Notes on a nanobody against a Vibrionaceae lipoprotein

The surface this binder covers is largely helical and rich in acidic side chains, with a less charged stretch of strand and loop beside it. It belongs to a lipoprotein from Vibrionaceae, and the sequence used here may be only one domain of it. The binder is a nanobody (VHH). Both chains are numbered sequentially as shown.

Target sequence: MLKRFALILSLTSSLTFACGLHQDTGFSLVTEPGSLEVFGNVITARQDDEFNNLNKPDHFRLFAIKAALAKPHPSKIEFNLFEAIKGHYSQVKLEKGVDVSGRDTLPTEEDLLLITELDVFDALATGTISWDHATLNGLVIINGPQDKREQLEDWLSDIFEG
Starting design: DVQLVESGGGLVQPGGSLRLSCAYSGSNYRIKTMDWYRQAPGKERELVAGIGVLRTFYADSTNYADSVKGRFTISRDSAKNTVYLQMNSLKPEDTAVYYCNAKARRKGSDYNYWGQGTQVTVSS

Predicted complex (target, then binder):
Amino acid sequence: MLKRFALILSLTSSLTFACGLHQDTGFSLVTEPGSLEVFGNVITARQDDEFNNLNKPDHFRLFAIKAALAKPHPSKIEFNLFEAIKGHYSQVKLEKGVDVSGRDTLPTEEDLLLITELDVFDALATGTISWDHATLNGLVIINGPQDKREQLEDWLSDIFEG
Amino acid sequence: DVQLVESGGGLVQPGGSLRLSCAYSGSNYRIKTMDWYRQAPGKERELVAGIGVLRTFYADSTNYADSVKGRFTISRDSAKNTVYLQMNSLKPEDTAVYYCNAKARRKGSDYNYWGQGTQVTVSS
């Protein structure tokens, strides 16, 4: 359903595309390259109750995420988070422990961007799903310069082995 | 271990085309990049083209040596565990042994794997 539009959107780096369902459309859908696939895949995974965290408030999800990211690792790198369904950007800073805070500005092509949702990220942090599961099922995408994407992948794949 | 097998080399006239293939096996590793290198007699091995193949990349990231841009195209078929190098408008200076390389990660460490090479000869 979203296949062709997602590919086209990867070529229009500065445009937002409003994509709606039937009569109940999302009038201000914010997208990034690959985010529409993540959007659809996360909805499917939620319908199948894959994350076991439906009733967990976001501040508890963030607590688990920060705890997992706080563990020492040689490949740590600061990144941005884009919540593909919510349309929300956050910055992940590492200067004084792990800090996750909102970002109101759009990222550029030079920004390292993890595209997912907080329930997916929490499920990774708690070991409910593995990195291999999340990547095989299109629940996470990473955008940015190739060397930075590889470094973030090294970090996250190592800590989220399952 | 990751094993790499190149094929598709041969003798071709200038202006001709060849398609090299690199089949990889040993899927216990997370492959990060696949590269083609070449080595002409008396020269050092040089990068020709590379492709980033991690599943989290929305689109594959490719790079090329200046000497081959516009003539060579790297691509992959993940279903067949194969990377391709399409070589068009071949010149005598493209004559070399072409090697496939994989950078892979397992248990927190990076590894490089090399194929045995395939000969490409461009001569009239």

On the target's helices, Asp132, Glu150, Glu153, Asp154 and Asp158 supply most of the negative charge, with Thr135, Leu136, Gln146 and Arg149 among them. Pro33, Gly34, Ile141 and Ile142 make up much of the quieter region. The binder meets the acids mainly with basic residues from CDR1 and CDR3, and lays CDR2 across the rest. Each round tests substitutions on the parent, meaning the best design so far. Structures and outcomes alike are computed, and the binding effects would need experiments to confirm them.

Round 1 makes two substitutions in CDR2, L54F and R55Q. In the parent, Leu54 rests against the target's Glu150 and Glu153, while Arg55 forms a salt bridge with Asp132, hydrogen-bonds to Thr135 and lies against Thr135 and Leu136. The pair is computed to be unfavorable, so the parent stays. Phe54 keeps both glutamate contacts, but Gln55 only grazes Thr135 and Leu136, and the binder's Lys103 loses its salt bridge with Glu150. A likely reason is that glutamine has no charge to offer Asp132.

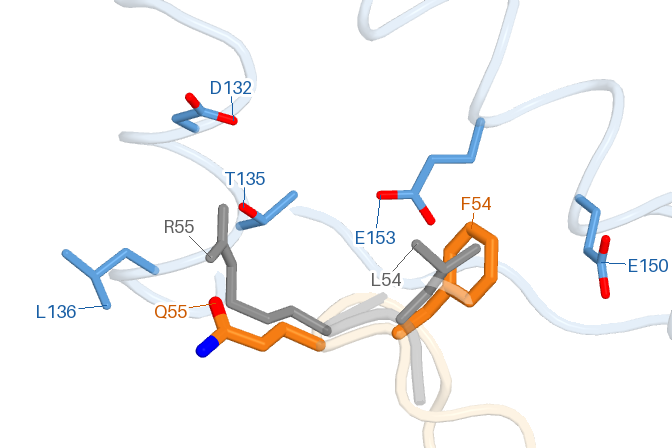
L54F and R55Q in the binder, old side chains gray and new ones orange, with the target's Asp132, Thr135, Leu136, Glu150 and Glu153 in blue. These views use one predicted model apiece and draw its polar contacts as dashes; the description keeps to bonds found in a majority of the models.

Round 2 combines T33P in CDR1 with R55G in CDR2. Thr33 makes only slight contact with the target's Gln146 and Glu150; Arg55 has the salt bridge and neighbors described above. Predicted binding is much weaker, and the parent is kept. The variant's placement is too uncertain to read new contacts from it. Glycine has no side chain to replace what Arg55 does, which probably contributes, though the proline may matter too.

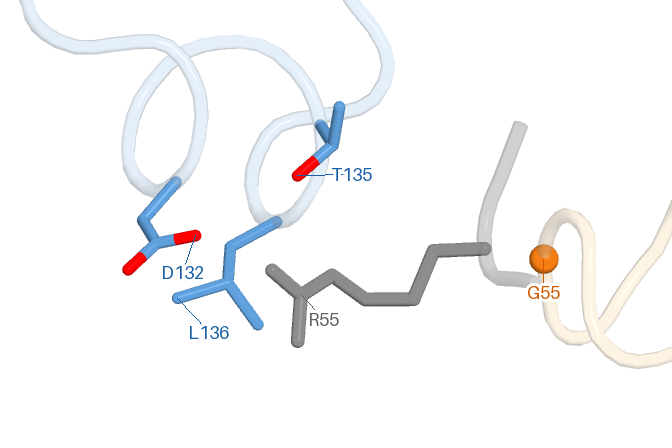
R55G in the binder, laid onto the parent's pose, near the target's Asp132, Thr135 and Leu136.

Round 3 pairs Y58P in CDR2 with R105N in CDR3. Tyr58 sits against the target's Pro33, Gly34 and Ile141. Arg105 lies on Asp154 and forms salt bridges with both Asp154 and Asp158. The calculation disfavors the pair, and the parent is unchanged. No reliable pose shows what the new residues touch. The likely cost is an aromatic ring at 58, a positive charge at 105, or both.

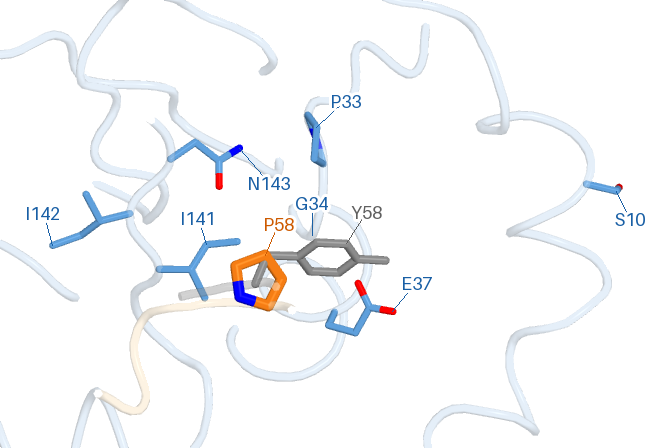
Y58P in the binder, with the target's Ser10, Pro33, Gly34, Glu37, Ile141, Ile142 and Asn143.

Round 4 tests R55H together with R105V. Both arginines face acids: Arg55 is bridged to the target's Asp132, and Arg105 to Asp154 and Asp158. The result is predicted to be strongly deleterious, and neither substitution is carried forward. The modelled contacts are again too unsure to interpret. Histidine is smaller than arginine and mostly uncharged at neutral pH, and valine carries no charge at all, so lost charge pairing is the probable reason.

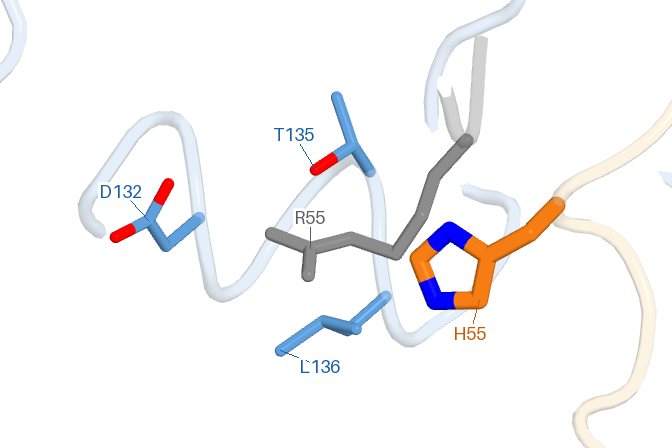
R55H in the binder, with the target's Asp132, Thr135 and Leu136.

Round 5 returns to CDR2 with L54D and T56V. Leu54 rests on the target's Glu150 and Glu153. Thr56 touches Trp131, Thr135, Ile141, Ile142 and Glu153, hydrogen-bonds to Glu153, and shares a backbone-to-backbone hydrogen bond with Ile142. The pair is predicted to be neutral, so the parent remains. Asp54 brings a negative charge near Glu153, and Val56 keeps the backbone bond but not the one to Glu153. Phe57 gains contact with Ile142 and Glu150, while Lys103 loses its salt bridge with Glu150. Gains and losses may simply offset one another.

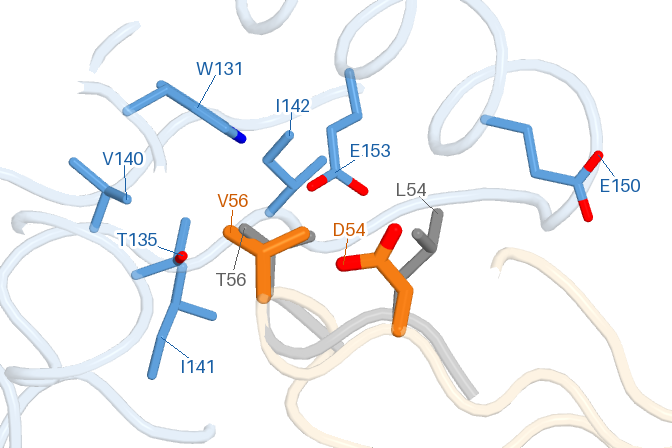
L54D and T56V in the binder, with the target's Trp131, Thr135, Val140, Ile141, Ile142, Glu150 and Glu153.

Round 6 joins R30K in CDR1 to A59V in CDR2. Arg30 has a salt bridge with the target's Asp154 and a hydrogen bond to Ser157; Ala59 just brushes Arg149. The pair is computed to be favorable, and both substitutions enter the new parent. Lys30 now pairs with Asp132 and rests on Ser157, the backbone of Val59 hydrogen-bonds to Arg149, and Tyr58 reaches Glu37. Thr56 gives up Trp131 and Glu153. Lysine preserves the positive charge this acidic area seems to suit, but the two effects can't be separated.

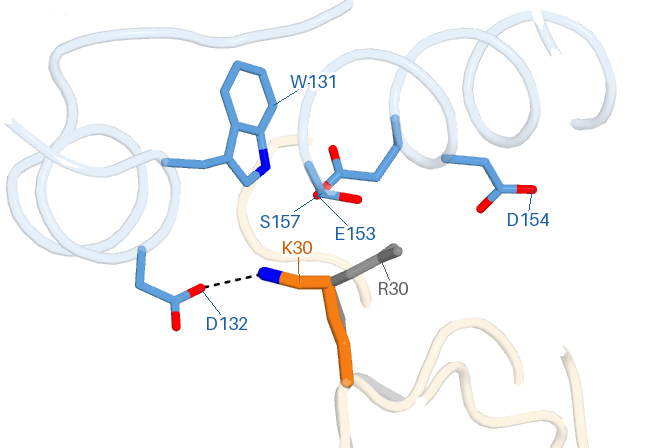
R30K in the binder, with the target's Trp131, Asp132, Glu153, Asp154 and Ser157.

Round 7 places Y58Q and V59R side by side in CDR2. Tyr58 now covers the target's Pro33, Gly34, Glu37 and Ile141, and Val59 holds its backbone bond to Arg149. Predicted binding is far weaker, and the parent stands. Gln58 hydrogen-bonds to the backbone of Gly34 but loses Glu37 and Ile141, while Arg59 finds no lasting partner. Arg55 regains a salt bridge with Asp132, without rescuing the result. Glutamine's lack of an aromatic ring is a plausible part of the cost.

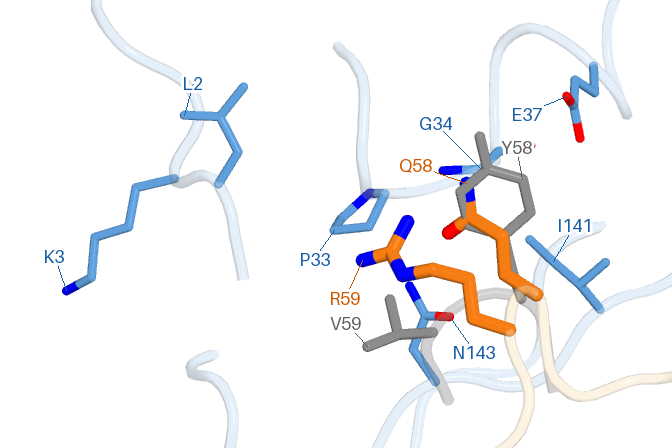
Y58Q and V59R in the binder, with the target's Leu2, Lys3, Pro33, Gly34, Glu37, Ile141 and Asn143.

Round 8 changes K30M in CDR1 and R55H in CDR2. Lys30 pairs with the target's Asp132 and touches Ser157. Arg55, which no longer holds a salt bridge in this parent, still hydrogen-bonds to Thr135 and lies against Thr135 and Leu136. The calculation strongly disfavors the pair, leaving the parent in place. The new contacts can't be modelled with confidence. Methionine cannot pair with an acid, a likely contributor alongside the change at 55.

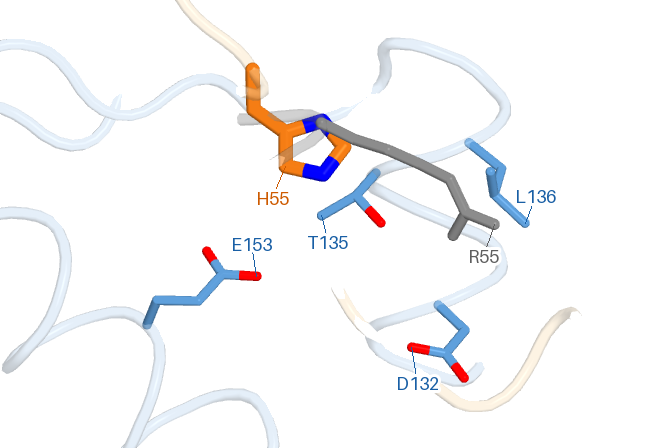
R55H in the binder, with the target's Asp132, Thr135, Leu136 and Glu153.

Round 9 substitutes R55T and R105I. Arg55 has the same Thr135 and Leu136 contacts on the target, and Arg105 still bridges Asp154 and Asp158. The outcome is computed to be highly unfavorable, and the parent persists. The variant's interface is not predicted clearly enough to describe. Both replacements are shorter and uncharged, so the reason is probably the loss of reach and charge, with no way to divide it between the positions.

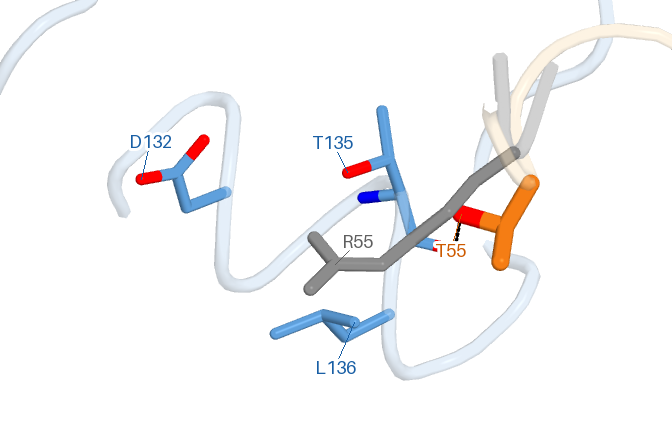
R55T in the binder, with the target's Asp132, Thr135 and Leu136.

Round 10 pairs L54I with Y58H, both in CDR2. Leu54 rests on the target's Glu153 in this parent, and Tyr58 spans Pro33, Gly34, Glu37 and Ile141. The combination is predicted to be severely deleterious, so the parent is retained. Ile54 keeps its contact, but His58 holds only Pro33 and Gly34, and Val59 loses its backbone bond to Arg149. Arg55 and Thr56 gain contacts with Asp132 and Trp131. Histidine's smaller ring may cover too little here.

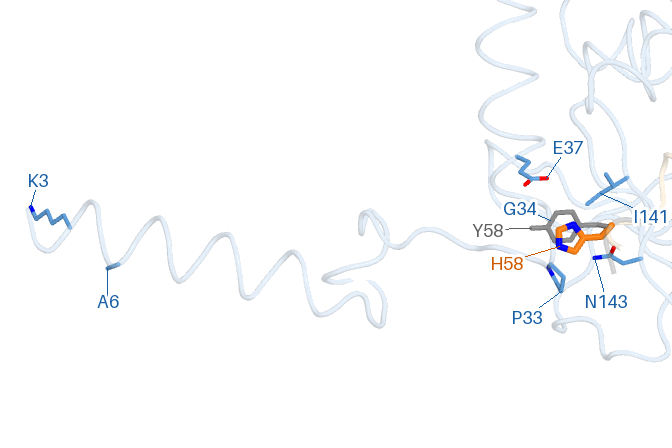
Y58H in the binder, with the target's Lys3, Ala6, Pro33, Gly34, Glu37, Ile141 and Asn143.

Round 11 brings G52S and Y58R to CDR2. Gly52 has no steady contact with the target, whereas Tyr58 has the four-residue footprint just described. Predicted binding is weaker, and the parent is not replaced. Ser52 also touches nothing steadily. Arg58 forms a salt bridge with Glu37 and stays on Ile141, but leaves Pro33 and Gly34. The new charge pair apparently doesn't make up for the lost aromatic surface.

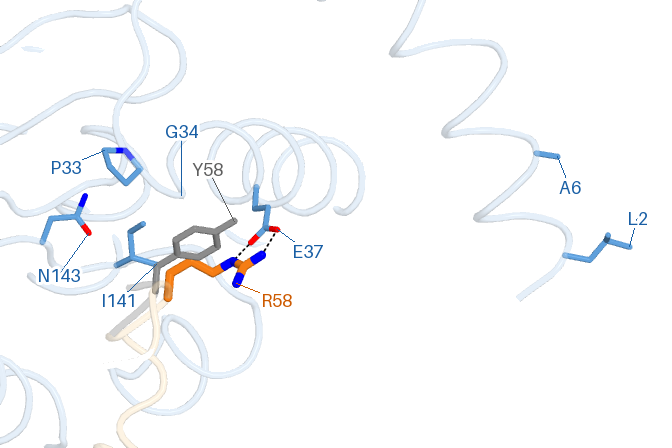
Y58R in the binder, with the target's Leu2, Ala6, Pro33, Gly34, Glu37, Ile141 and Asn143.

Round 12 combines Y58W in CDR2 with K103R in CDR3. Tyr58 covers the target's Pro33, Gly34, Glu37 and Ile141; Lys103 has no steady partner in this parent. The pair is predicted to be beneficial, and both substitutions are carried forward. Trp58 keeps all four contacts, Arg103 forms a salt bridge with Glu150, and Leu54 regains Glu150. A larger aromatic and a newly paired charge both fit the gain, but their shares are unknown.

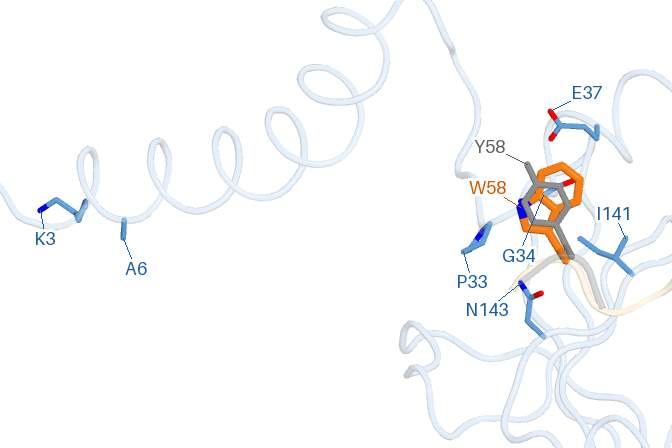
Y58W in the binder, with the target's Lys3, Ala6, Pro33, Gly34, Glu37, Ile141 and Asn143.

Round 13 tries K30D and L54I. Lys30 now bridges the target's Glu153 and rests on it, and Leu54 lies against Glu150 and Glu153. The calculation finds the pair strongly unfavorable, so the parent holds. Its pose is too doubtful for reading contacts. Aspartate would put a negative charge among acids, a likely source of repulsion.

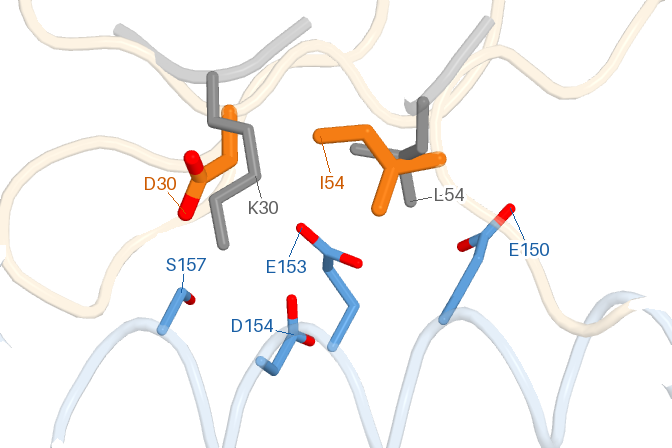
K30D and L54I in the binder, laid onto the parent's pose, near the target's Glu150, Glu153, Asp154 and Ser157.

Round 14 tests M34I in CDR1 and G108P in CDR3. Met34 makes no steady contact with the target, and Gly108 barely meets Asp158. The pair is favored by the calculation, and both substitutions join the parent. Neither Ile34 nor Pro108 has a steady contact. Lys30 loses its salt bridge with Glu153, and the binder's Asp110 comes near Glu150, like charge to like. The contacts don't explain this gain.

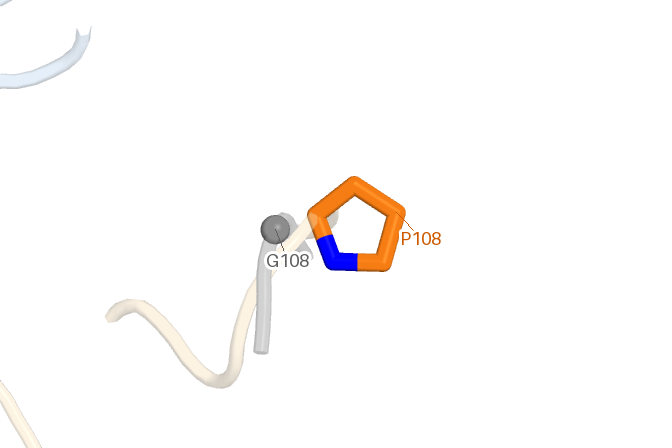
G108P in the binder, with the old binder laid onto the new pose and no target residue close enough to be drawn.

Round 15 replaces two basic residues, with K30F and R105G. Lys30 now hydrogen-bonds to the backbone of the target's Glu153 and to Ser157, while Arg105 keeps its bridges to Asp154 and Asp158. The pair is predicted to be deleterious, and the parent is kept. Neither new residue holds a steady contact, though Lys107 gains a salt bridge with Asp158. That one new bridge probably can't replace the polar contacts lost.

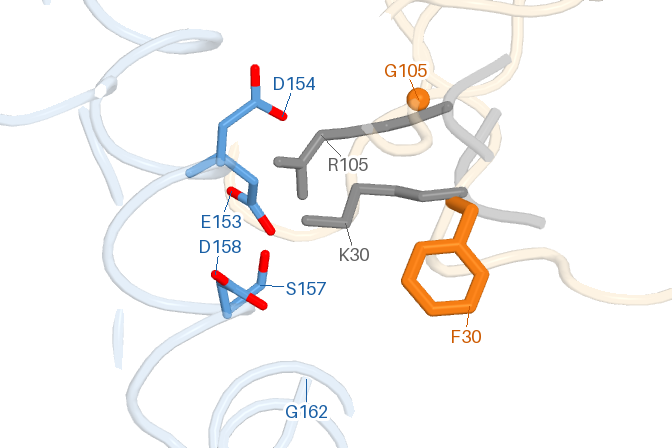
K30F and R105G in the binder, with the target's Glu153, Asp154, Ser157, Asp158 and Gly162.

Round 16 puts T56M beside F57Q in CDR2. Thr56 touches the target's Thr135, Ile141 and Ile142, with hydrogen bonds to Glu153 and the Ile142 backbone; Phe57 lies on Gln146 and Arg149. Predicted binding is much weaker, and neither substitution is kept. Met56 retains the backbone bond but loses the one to Glu153. Gln57 keeps only Arg149, and Ser61 loses its hydrogen bond to Gln146. Replacing an aromatic ring with a smaller polar chain may explain part of this.

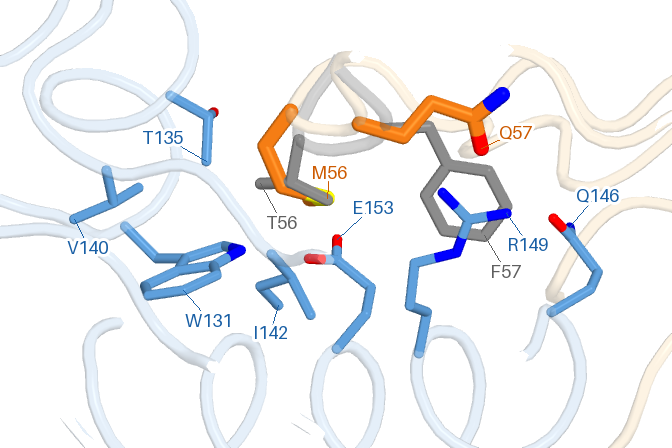
T56M and F57Q in the binder, with the target's Trp131, Thr135, Val140, Ile142, Gln146, Arg149 and Glu153.

The best design overall is the parent from round 14, which carries R30K, M34I, Y58W, A59V, K103R and G108P. Its predicted binding is far stronger than the starting design's.

Final design: DVQLVESGGGLVQPGGSLRLSCAYSGSNYKIKTIDWYRQAPGKERELVAGIGVLRTFWVDSTNYADSVKGRFTISRDSAKNTVYLQMNSLKPEDTAVYYCNARARRKPSDYNYWGQGTQVTVSS

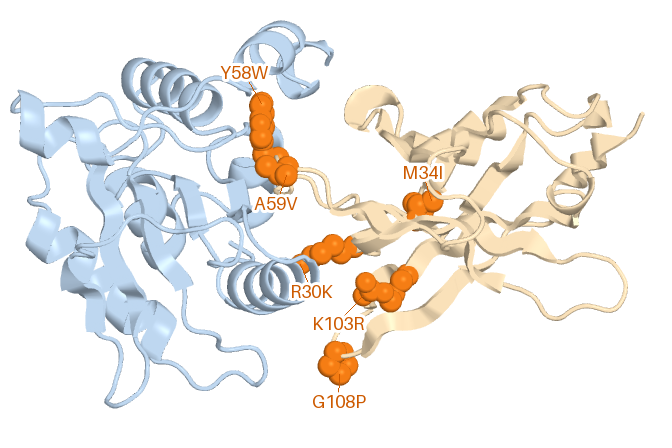
The whole final complex, target pale blue and binder pale orange, with the side chains that differ from the start as orange spheres.

For this target, the predictions favor positive charge facing the acidic helices. Arg105 should stay, since asparagine, valine, isoleucine and glycine there all accompany losses. Position 30 suits lysine better than methionine, aspartate or phenylalanine, and arginine at 103 can pair with Glu150. Arg55 is also worth keeping for its contacts with Thr135 and Leu136, even without its salt bridge. Position 58 wants a large aromatic, ideally tryptophan, over Pro33, Gly34, Glu37 and Ile141; proline, glutamine, histidine and arginine all come with weaker predictions. Phe57 and a small residue at 56 that keeps the Ile142 backbone bond look sensible, as does valine rather than arginine at 59. Leucine at 54 remains the safe choice, because no replacement there brings a gain. Avoid stripping positive charge from this face, and be wary of adding acids, although L54D came out neutral alongside T56V. All of these substitutions were tested in pairs, so each lesson about a single position remains tentative.